A binder for this site on ThiS, a bacterial thiamine biosynthesis protein, faced a mixed chemical problem. Nonpolar side chains lay beside charged and hydrogen-bonding ones, and the chain ended in a glycine-tipped tail that offered little but backbone.

The target sequence was: MIYLDDREIPWQEGLTVAAMLAGLADGHLYAVVKLDGRLVSRPHFSTTPIPDGARVRLIPMIAGG

The starting design, a 91-residue minibinder, was: SEPYIIRRLFEYIEILARLMRERGVTPYGANVEIEEDPEASGETVKIYTAVVRARHRGRDYIVRFPVISEEDVTDEFMEEMARNAADKVAQ

Modelled complex:
């Protein structure tokens, strides 16, 4: 399991930030995430592995409505 | 460099505002914010954020585009991210 903000999602070997975001309806909106406290920007999403048990924070892009 | 990133973020704002207007969204405020975010190693990283306020169908929205380096402000990424944000607000 990994922790994405307030929820748990399954982990699998080879999981990257890009792959995690592709599983979200709005994943294409994010430009920067925090992975265990480290900032990772979009050009590095596909080459940044997420270890099992990691904590990921999404930096909000759009608010309101 | 910091002046370059800030200049590029104002260009992102112009692109986003144009795409918003094309979709019936009314941008009415914009700025660039700078903040520091401590890393786990104790090293501080600056986050540069373009901020656009917009109104659509009677509702107010804030769009943020955070970047941390010059590779985050290429034309391709800025246009892609601006299009994605304008599309989302216009839904």
């Amino acid at each position: 399991m990994i922790y994405l903000d307030d929820r748990e999602i399954p982990w699998q070997e080879g999981l990257t930030v890009a792959a995690m975001l592709a599983g979200l309806a709005d994943g294409h909106l994010y430009a920067v995430v925090k992975l265990d406290g480290r900032l990772v920007s979009r050009p590095h999403f596909s080459t940044t592995p997420i270890p099992d048990g990691a904590r990921v924070r999404l930096i909000p892009m759009i608010a309101g409505g | 460099s910091e002046p370059y990133i800030i200049r590029r973020l104002f260009e992102y704002i112009e692109i986003l505002a144009r795409l918003m207007r094309e979709r019936g969204v009314t941008p009415y405020g914009a700025n660039v914010e700078i903040e520091e975010d401590p890393e786990a190693s104790g090293e501080t990283v600056k986050i540069y954020t373009a901020v656009v306020r917009a109104r659509h169908r009677g509702r107010d929205y804030i769009v943020r585009f955070p970047v941390i380096s010059e590779e985050d402000v290429t034309d391709e990424f800025m246009e892609e991210m601006a299009r994605n944000a304008a599309d989302k607000v216009a839904q």

All structures and binding outcomes here were computed, with no measurements behind them. Each trial altered the best design so far, called the reference, and was compared with it.

## Trial 1: N84V

The N84V variant was predicted to bind the target worse. In the binder's second helix, N84 had rested against target H28 and hydrogen-bonded to its backbone. Valine touched target H28 and L29, but its side chain could not form that bond, and the added nonpolar contact apparently did not compensate. The starting design remained the reference.

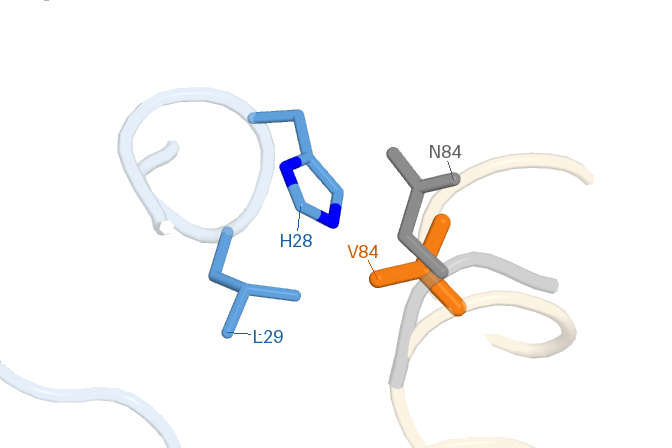
N84V is shown with the old side chain in gray, the new one in orange, and target H28 and L29 in blue. Only one of the repeated predictions is pictured each time, with dashes for its possible hydrogen bonds; some don't hold up in repeat predictions, and the text doesn't count them.

## Trial 2: E39Q+I62Y

The predicted affinity conferred by E39Q+I62Y exceeded that of the reference. On the binder's first strand, E39 had lain against target R38, whereas glutamine met target L39 and hydrogen-bonded to its backbone. Position 62, on the third strand, kept its backbone bond to target A63. An amide can donate a hydrogen bond where a carboxylate cannot, a plausible source of the gain, although neither substitution was tested alone. Both were carried forward.

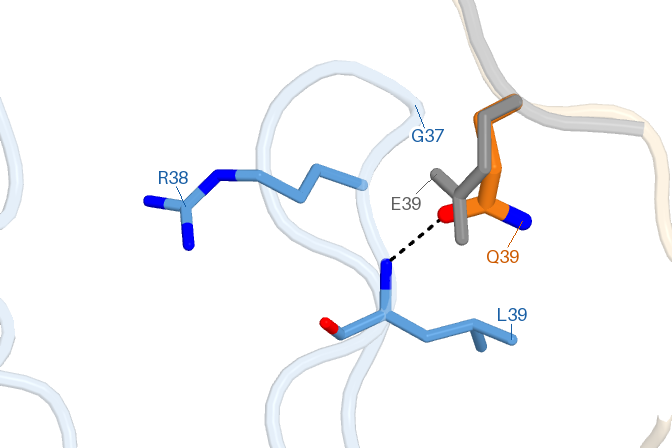
E39Q is shown with target G37, R38 and L39.

## Trial 3: I68H

I68H appeared to impair modelled binding severely and was discarded. This binder loop isoleucine had spanned target L39 and S41, while histidine reached only L39. Binder P66 also lost contact with target V32. A flat, polar ring probably fitted here less well than a branched hydrocarbon.

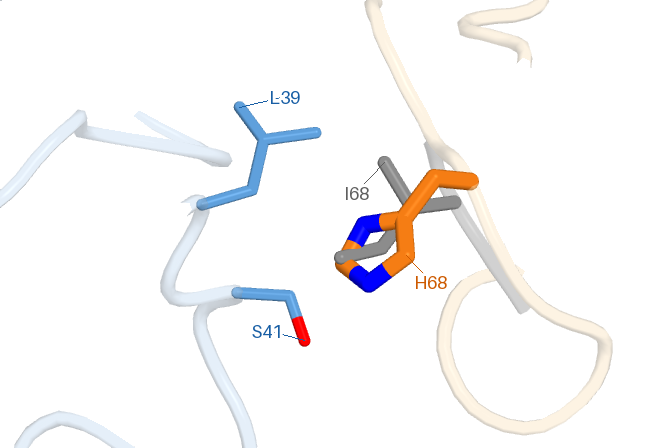
I68H is shown beside target L39 and S41.

## Trial 4: Q39M+D72E

The Q39M+D72E variant was predicted to bind far worse, and the reference stood. Methionine gave up the hydrogen bond to target L39 and only grazed target G37, while neighboring binder residues P38 and A40 lost their bonds to target K34 and G37. In a binder loop, E72 preserved the aspartate's bond to target S41 and added packing against S41 and P43. The losses thus clustered around position 39, suggesting, without proving, that methionine was responsible.

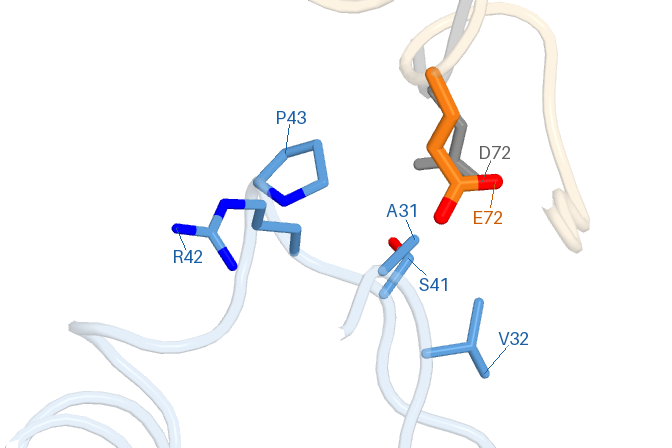
D72E is shown with nearby target residues, including S41, R42 and P43.

## Trial 5: Y61S+I68R

The computed affinity conferred by Y61S+I68R trailed that of the reference by a wide margin. Binder Y61 had covered target G64 and G65, and binder I68 had lain against target L39 and S41. The variant could not be placed reliably on the target, so its contacts were unknown. Removing an aromatic surface and bringing a charge toward a leucine could each have been costly. Neither was kept.

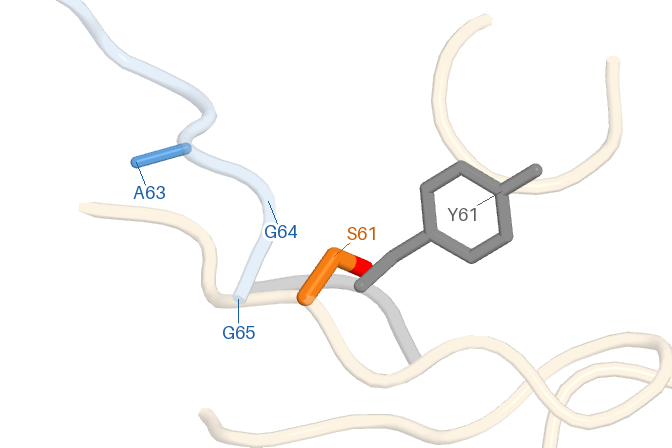
Y61S is shown with target A63, G64 and G65.

## Trial 6: E71N+D72F

E71N+D72F appeared to weaken predicted binding greatly and was set aside. These binder loop carboxylates had hydrogen-bonded to target H44 and S41, respectively. The shorter N71 made no lasting contact, and F72 leaned on target S41 and P43 without a hydrogen bond. Binder N84 also lost its bond to target H28. Packing seemed a poor replacement for the loop's polar interactions.

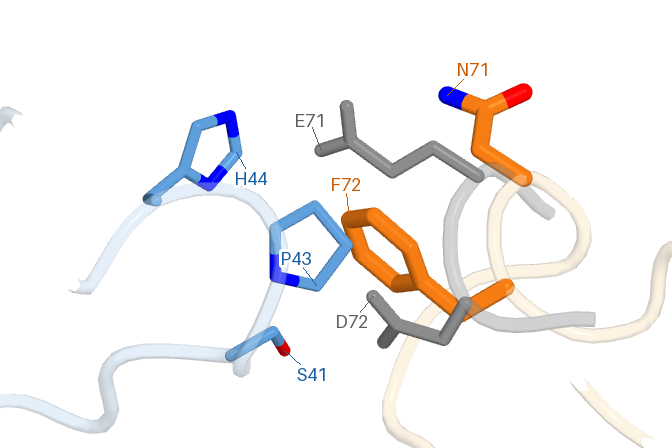
E71N and D72F are shown with target S41, P43 and H44.

## Trial 7: Y61F+R64L

The Y61F+R64L variant was expected to bind about as well as the reference, which was retained. On the binder's third strand, F61 still covered target G64 and G65, and L64 kept both the packing and the backbone bond with target M61. The tyrosine hydroxyl and arginine charge therefore looked dispensable, at least when removed together.

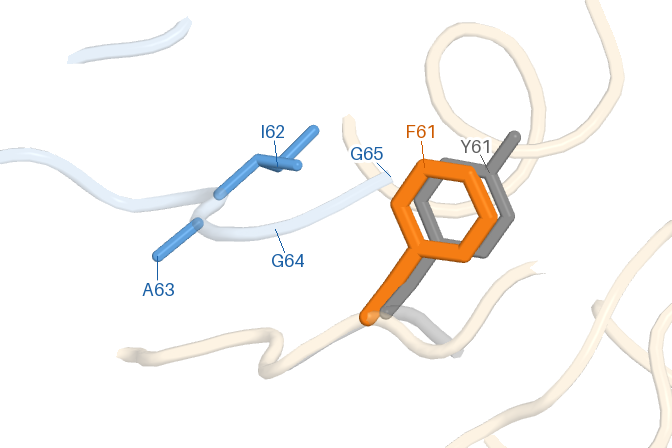
Y61F is shown alongside target I62, A63, G64 and G65.

## Trial 8: Y12F+Y62I

The modelled affinity conferred by Y12F+Y62I surpassed that of the reference, and the variant took its place. Position 12, in the binder's first helix, had no persistent target contact before or after, and the restored I62 kept the backbone bond to target A63. Binder M81 gained contact with target M61, while binder R64 and P66 lost some packing. These contacts did not explain the improvement.

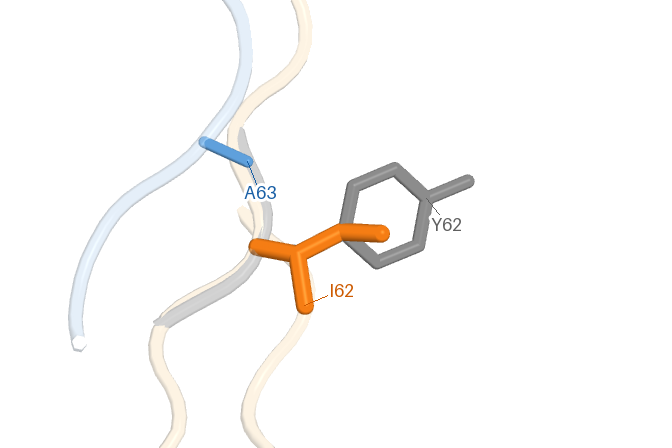
Y62I is shown next to target A63.

## Trial 9: A17E+Q39E

A17E+Q39E appeared to impair computed binding and was not adopted. Position 17, in the first helix, made no stable target contact in either form. Glutamate at 39 only brushed target G37, R38 and L39, losing the glutamine's hydrogen bond, and binder P38 lost its bond to target K34. This again suggested a need for a donor at 39, though A17E may have contributed.

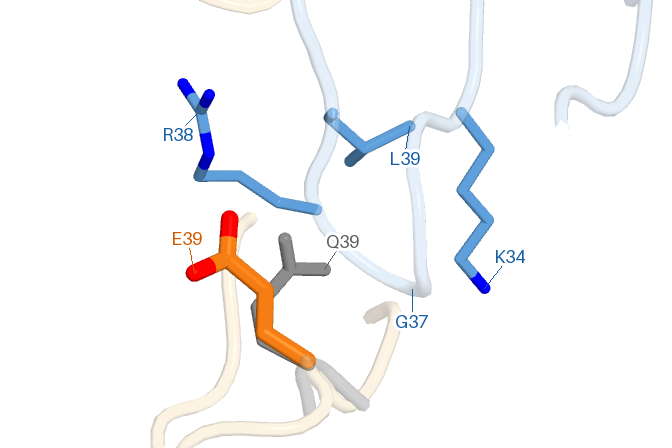
Q39E is shown with target K34, G37, R38 and L39.

## Trial 10: A30S

The A30S variant was predicted to bind the target about equally well. Neither alanine nor serine at this first-strand position engaged the target steadily, so the added hydroxyl presumably had no partner across the interface. The reference kept its alanine.

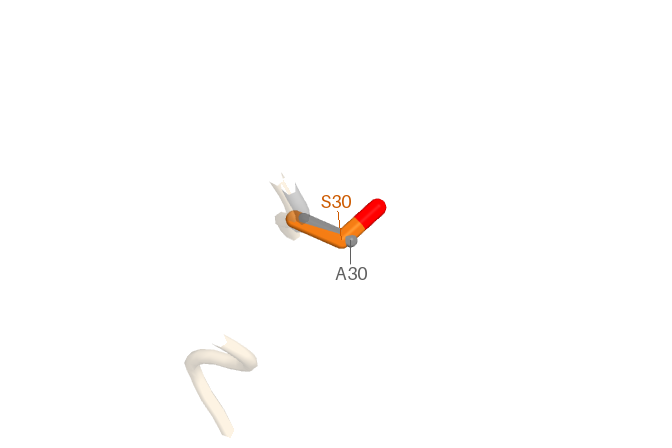
A30S is shown with no target residue near enough to be drawn.

## Trial 11: I47R+R59D

The predicted affinity conferred by I47R+R59D fell far below that of the reference. On the binder's second strand, I47 had touched target L39, but arginine met target I59 instead, and binder Q39 also stopped packing against that leucine. Binder position 59 still touched target G65 despite its reversed charge. Uncovering the leucine seemed the likelier cause, though the effects were not separated. Both substitutions were dropped.

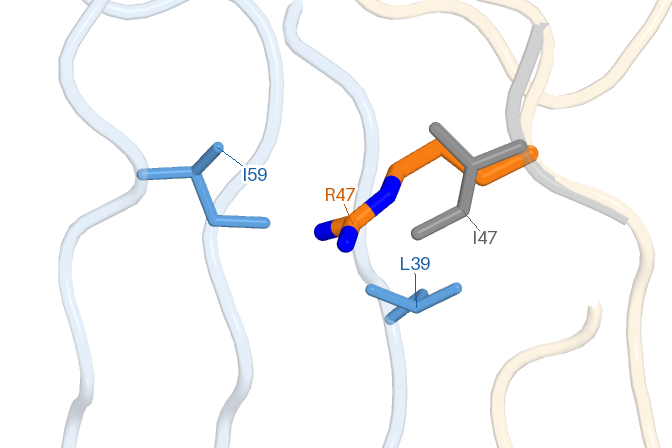
I47R is shown with target L39 and I59.

## Trial 12: F77L

F77L appeared to improve modelled binding and was carried forward. Although this second-helix phenylalanine had touched target P43 in the starting design, it had no consistent contact in the reference. Leucine settled against target R42 and P43. Its smaller, branched side chain probably fitted the proline ring and the arginine's hydrocarbon stem better than a rigid aromatic ring did.

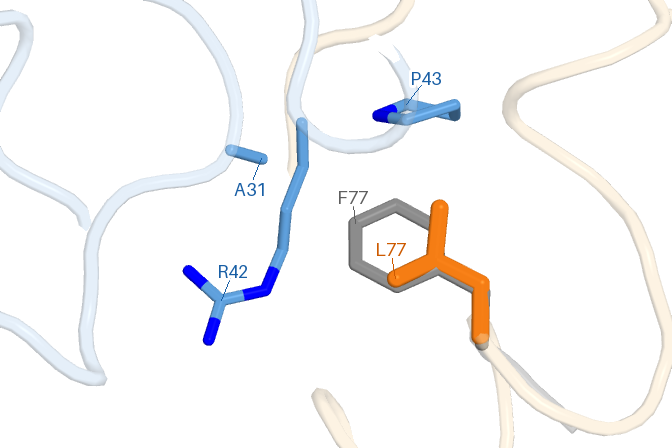
F77L is shown with target A31, R42 and P43.

## Trial 13: I62V+K88Y

The I62V+K88Y variant was computed to bind about as well, leaving the reference unchanged. Valine maintained the backbone bond to target A63, as isoleucine and tyrosine had. In the second helix, Y88 met target L29 and I62 just as lysine had, suggesting that this position supplied carbon surface more than charge.

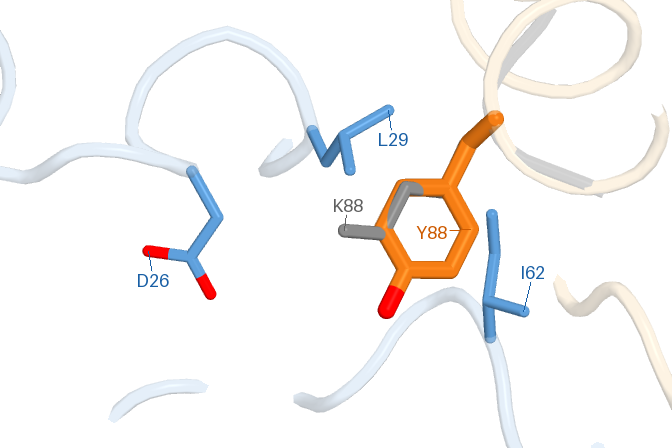
K88Y is shown with target D26, L29 and I62.

## Trial 14: V45W+A85L

The expected affinity conferred by V45W+A85L roughly equalled that of the reference. On the second strand, tryptophan retained valine's contact with target L39. In the second helix, L85 pressed against target M61 and I62, which alanine had scarcely reached. Nearby contacts were both gained and lost, with binder M81 leaving target A31 and M61, so the bulk may merely have redistributed the packing. The pair was not kept.

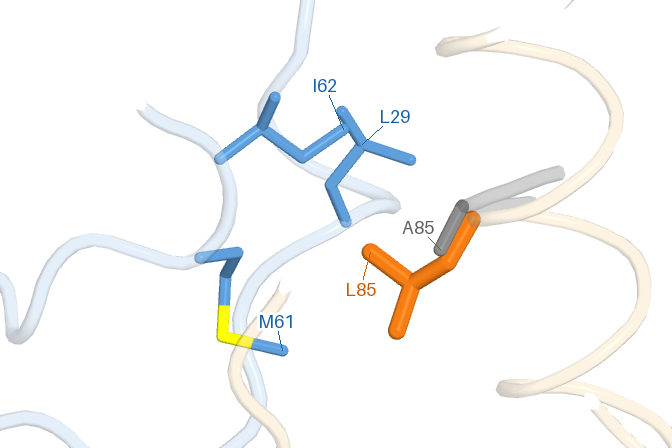
A85L is shown with target L29, M61 and I62.

## Trial 15: M81E

M81E appeared to impair predicted binding, so methionine stayed. From the second helix, it had reached target L29, A31, R42 and M61. Glutamate formed a salt bridge with target R42 but abandoned the nonpolar partners, and binder N84 lost its bond to target H28. The ion pair evidently did not repay those losses, perhaps partly because a carboxylate is costly to remove from water.

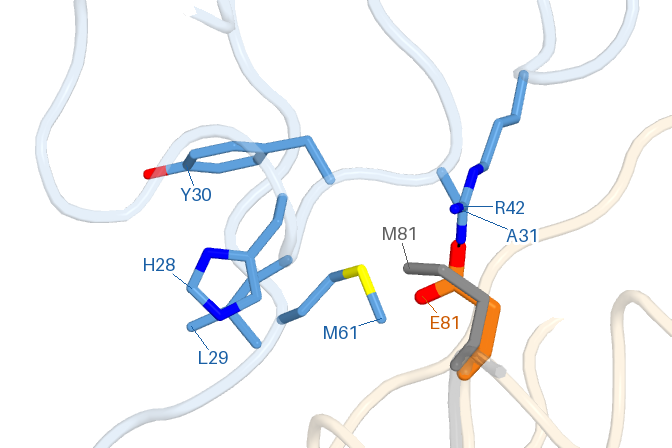
M81E is shown among target residues including L29, A31, R42 and M61.

## Trial 16: L77F+A85E

The L77F+A85E variant was predicted to bind much worse and was rejected. F77 kept leucine's contact with target R42 but exchanged target P43 for A31. E85 brought a charge against target I62, where alanine had hardly touched, and binder P66 and M81 both lost target A31. Phenylalanine had already fared worse than leucine at 77, and a carboxylate in the nonpolar patch probably added to the penalty.

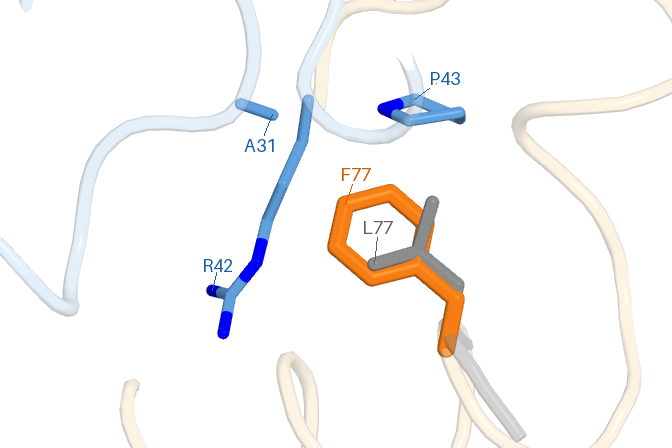
L77F is shown beside target A31, R42 and P43.

## Trial 17: P38N+D60L

The modelled affinity conferred by P38N+D60L about matched that of the reference, which stayed in place. Binder position 38 still bonded to target K34, and position 60 to target G65. Both bonds used the binder's backbone, which likely explained the tolerance for such different side chains.

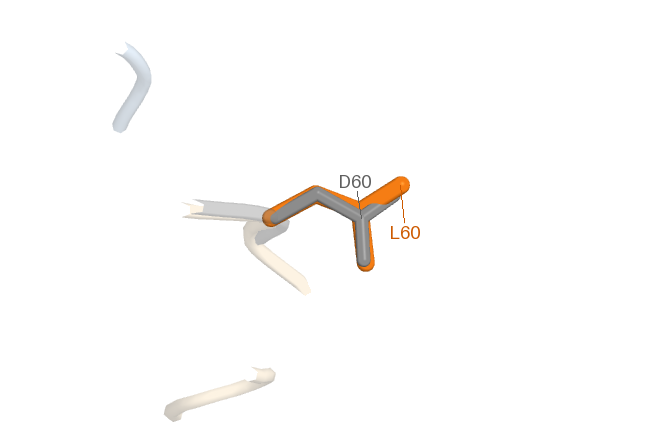
D60L is shown with no target residue close enough to be drawn.

## The resulting design

The best design came from trial 12 and carried Y12F+E39Q+F77L, position 62 having returned to isoleucine. It was predicted to bind far better than the starting design, with a confidently modelled interface.

Its sequence was: SEPYIIRRLFEFIEILARLMRERGVTPYGANVEIEEDPQASGETVKIYTAVVRARHRGRDYIVRFPVISEEDVTDELMEEMARNAADKVAQ

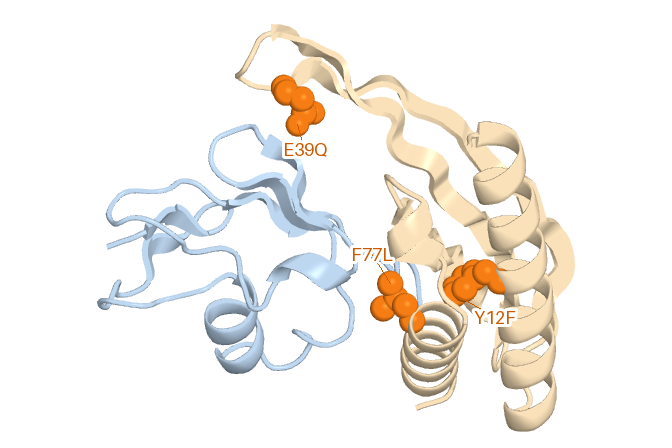
The whole complex is shown with the target in pale blue, the binder in pale orange, and side chains that differ from the start as orange spheres.

The predictions favored a binder that paired its third strand with the target's tail through backbone bonds at positions 60, 62 and 64. Those side chains could vary, while either aromatic ring tried at 61 served to cover the terminal glycines. Around target L39, the preference was for nonpolar binder residues at 45, 47 and 68, with glutamine at 39 bonding to the leucine's backbone. The second helix did best with leucine at 77 against target R42 and P43, and methionine at 81 across the adjacent nonpolar patch.

The favored polar contacts ran from binder E71, D72 and N84 to target H44, S41 and H28. Salt bridges from binder D37 and E80 to target K34 and R42 were present in both the starting and best designs but went untested. The predictions argued against trading side-chain hydrogen bonds for packing, and against polar or charged residues at binder positions 47, 68, 81 and 85, most directly at 68 and 81, where single substitutions isolated the cost.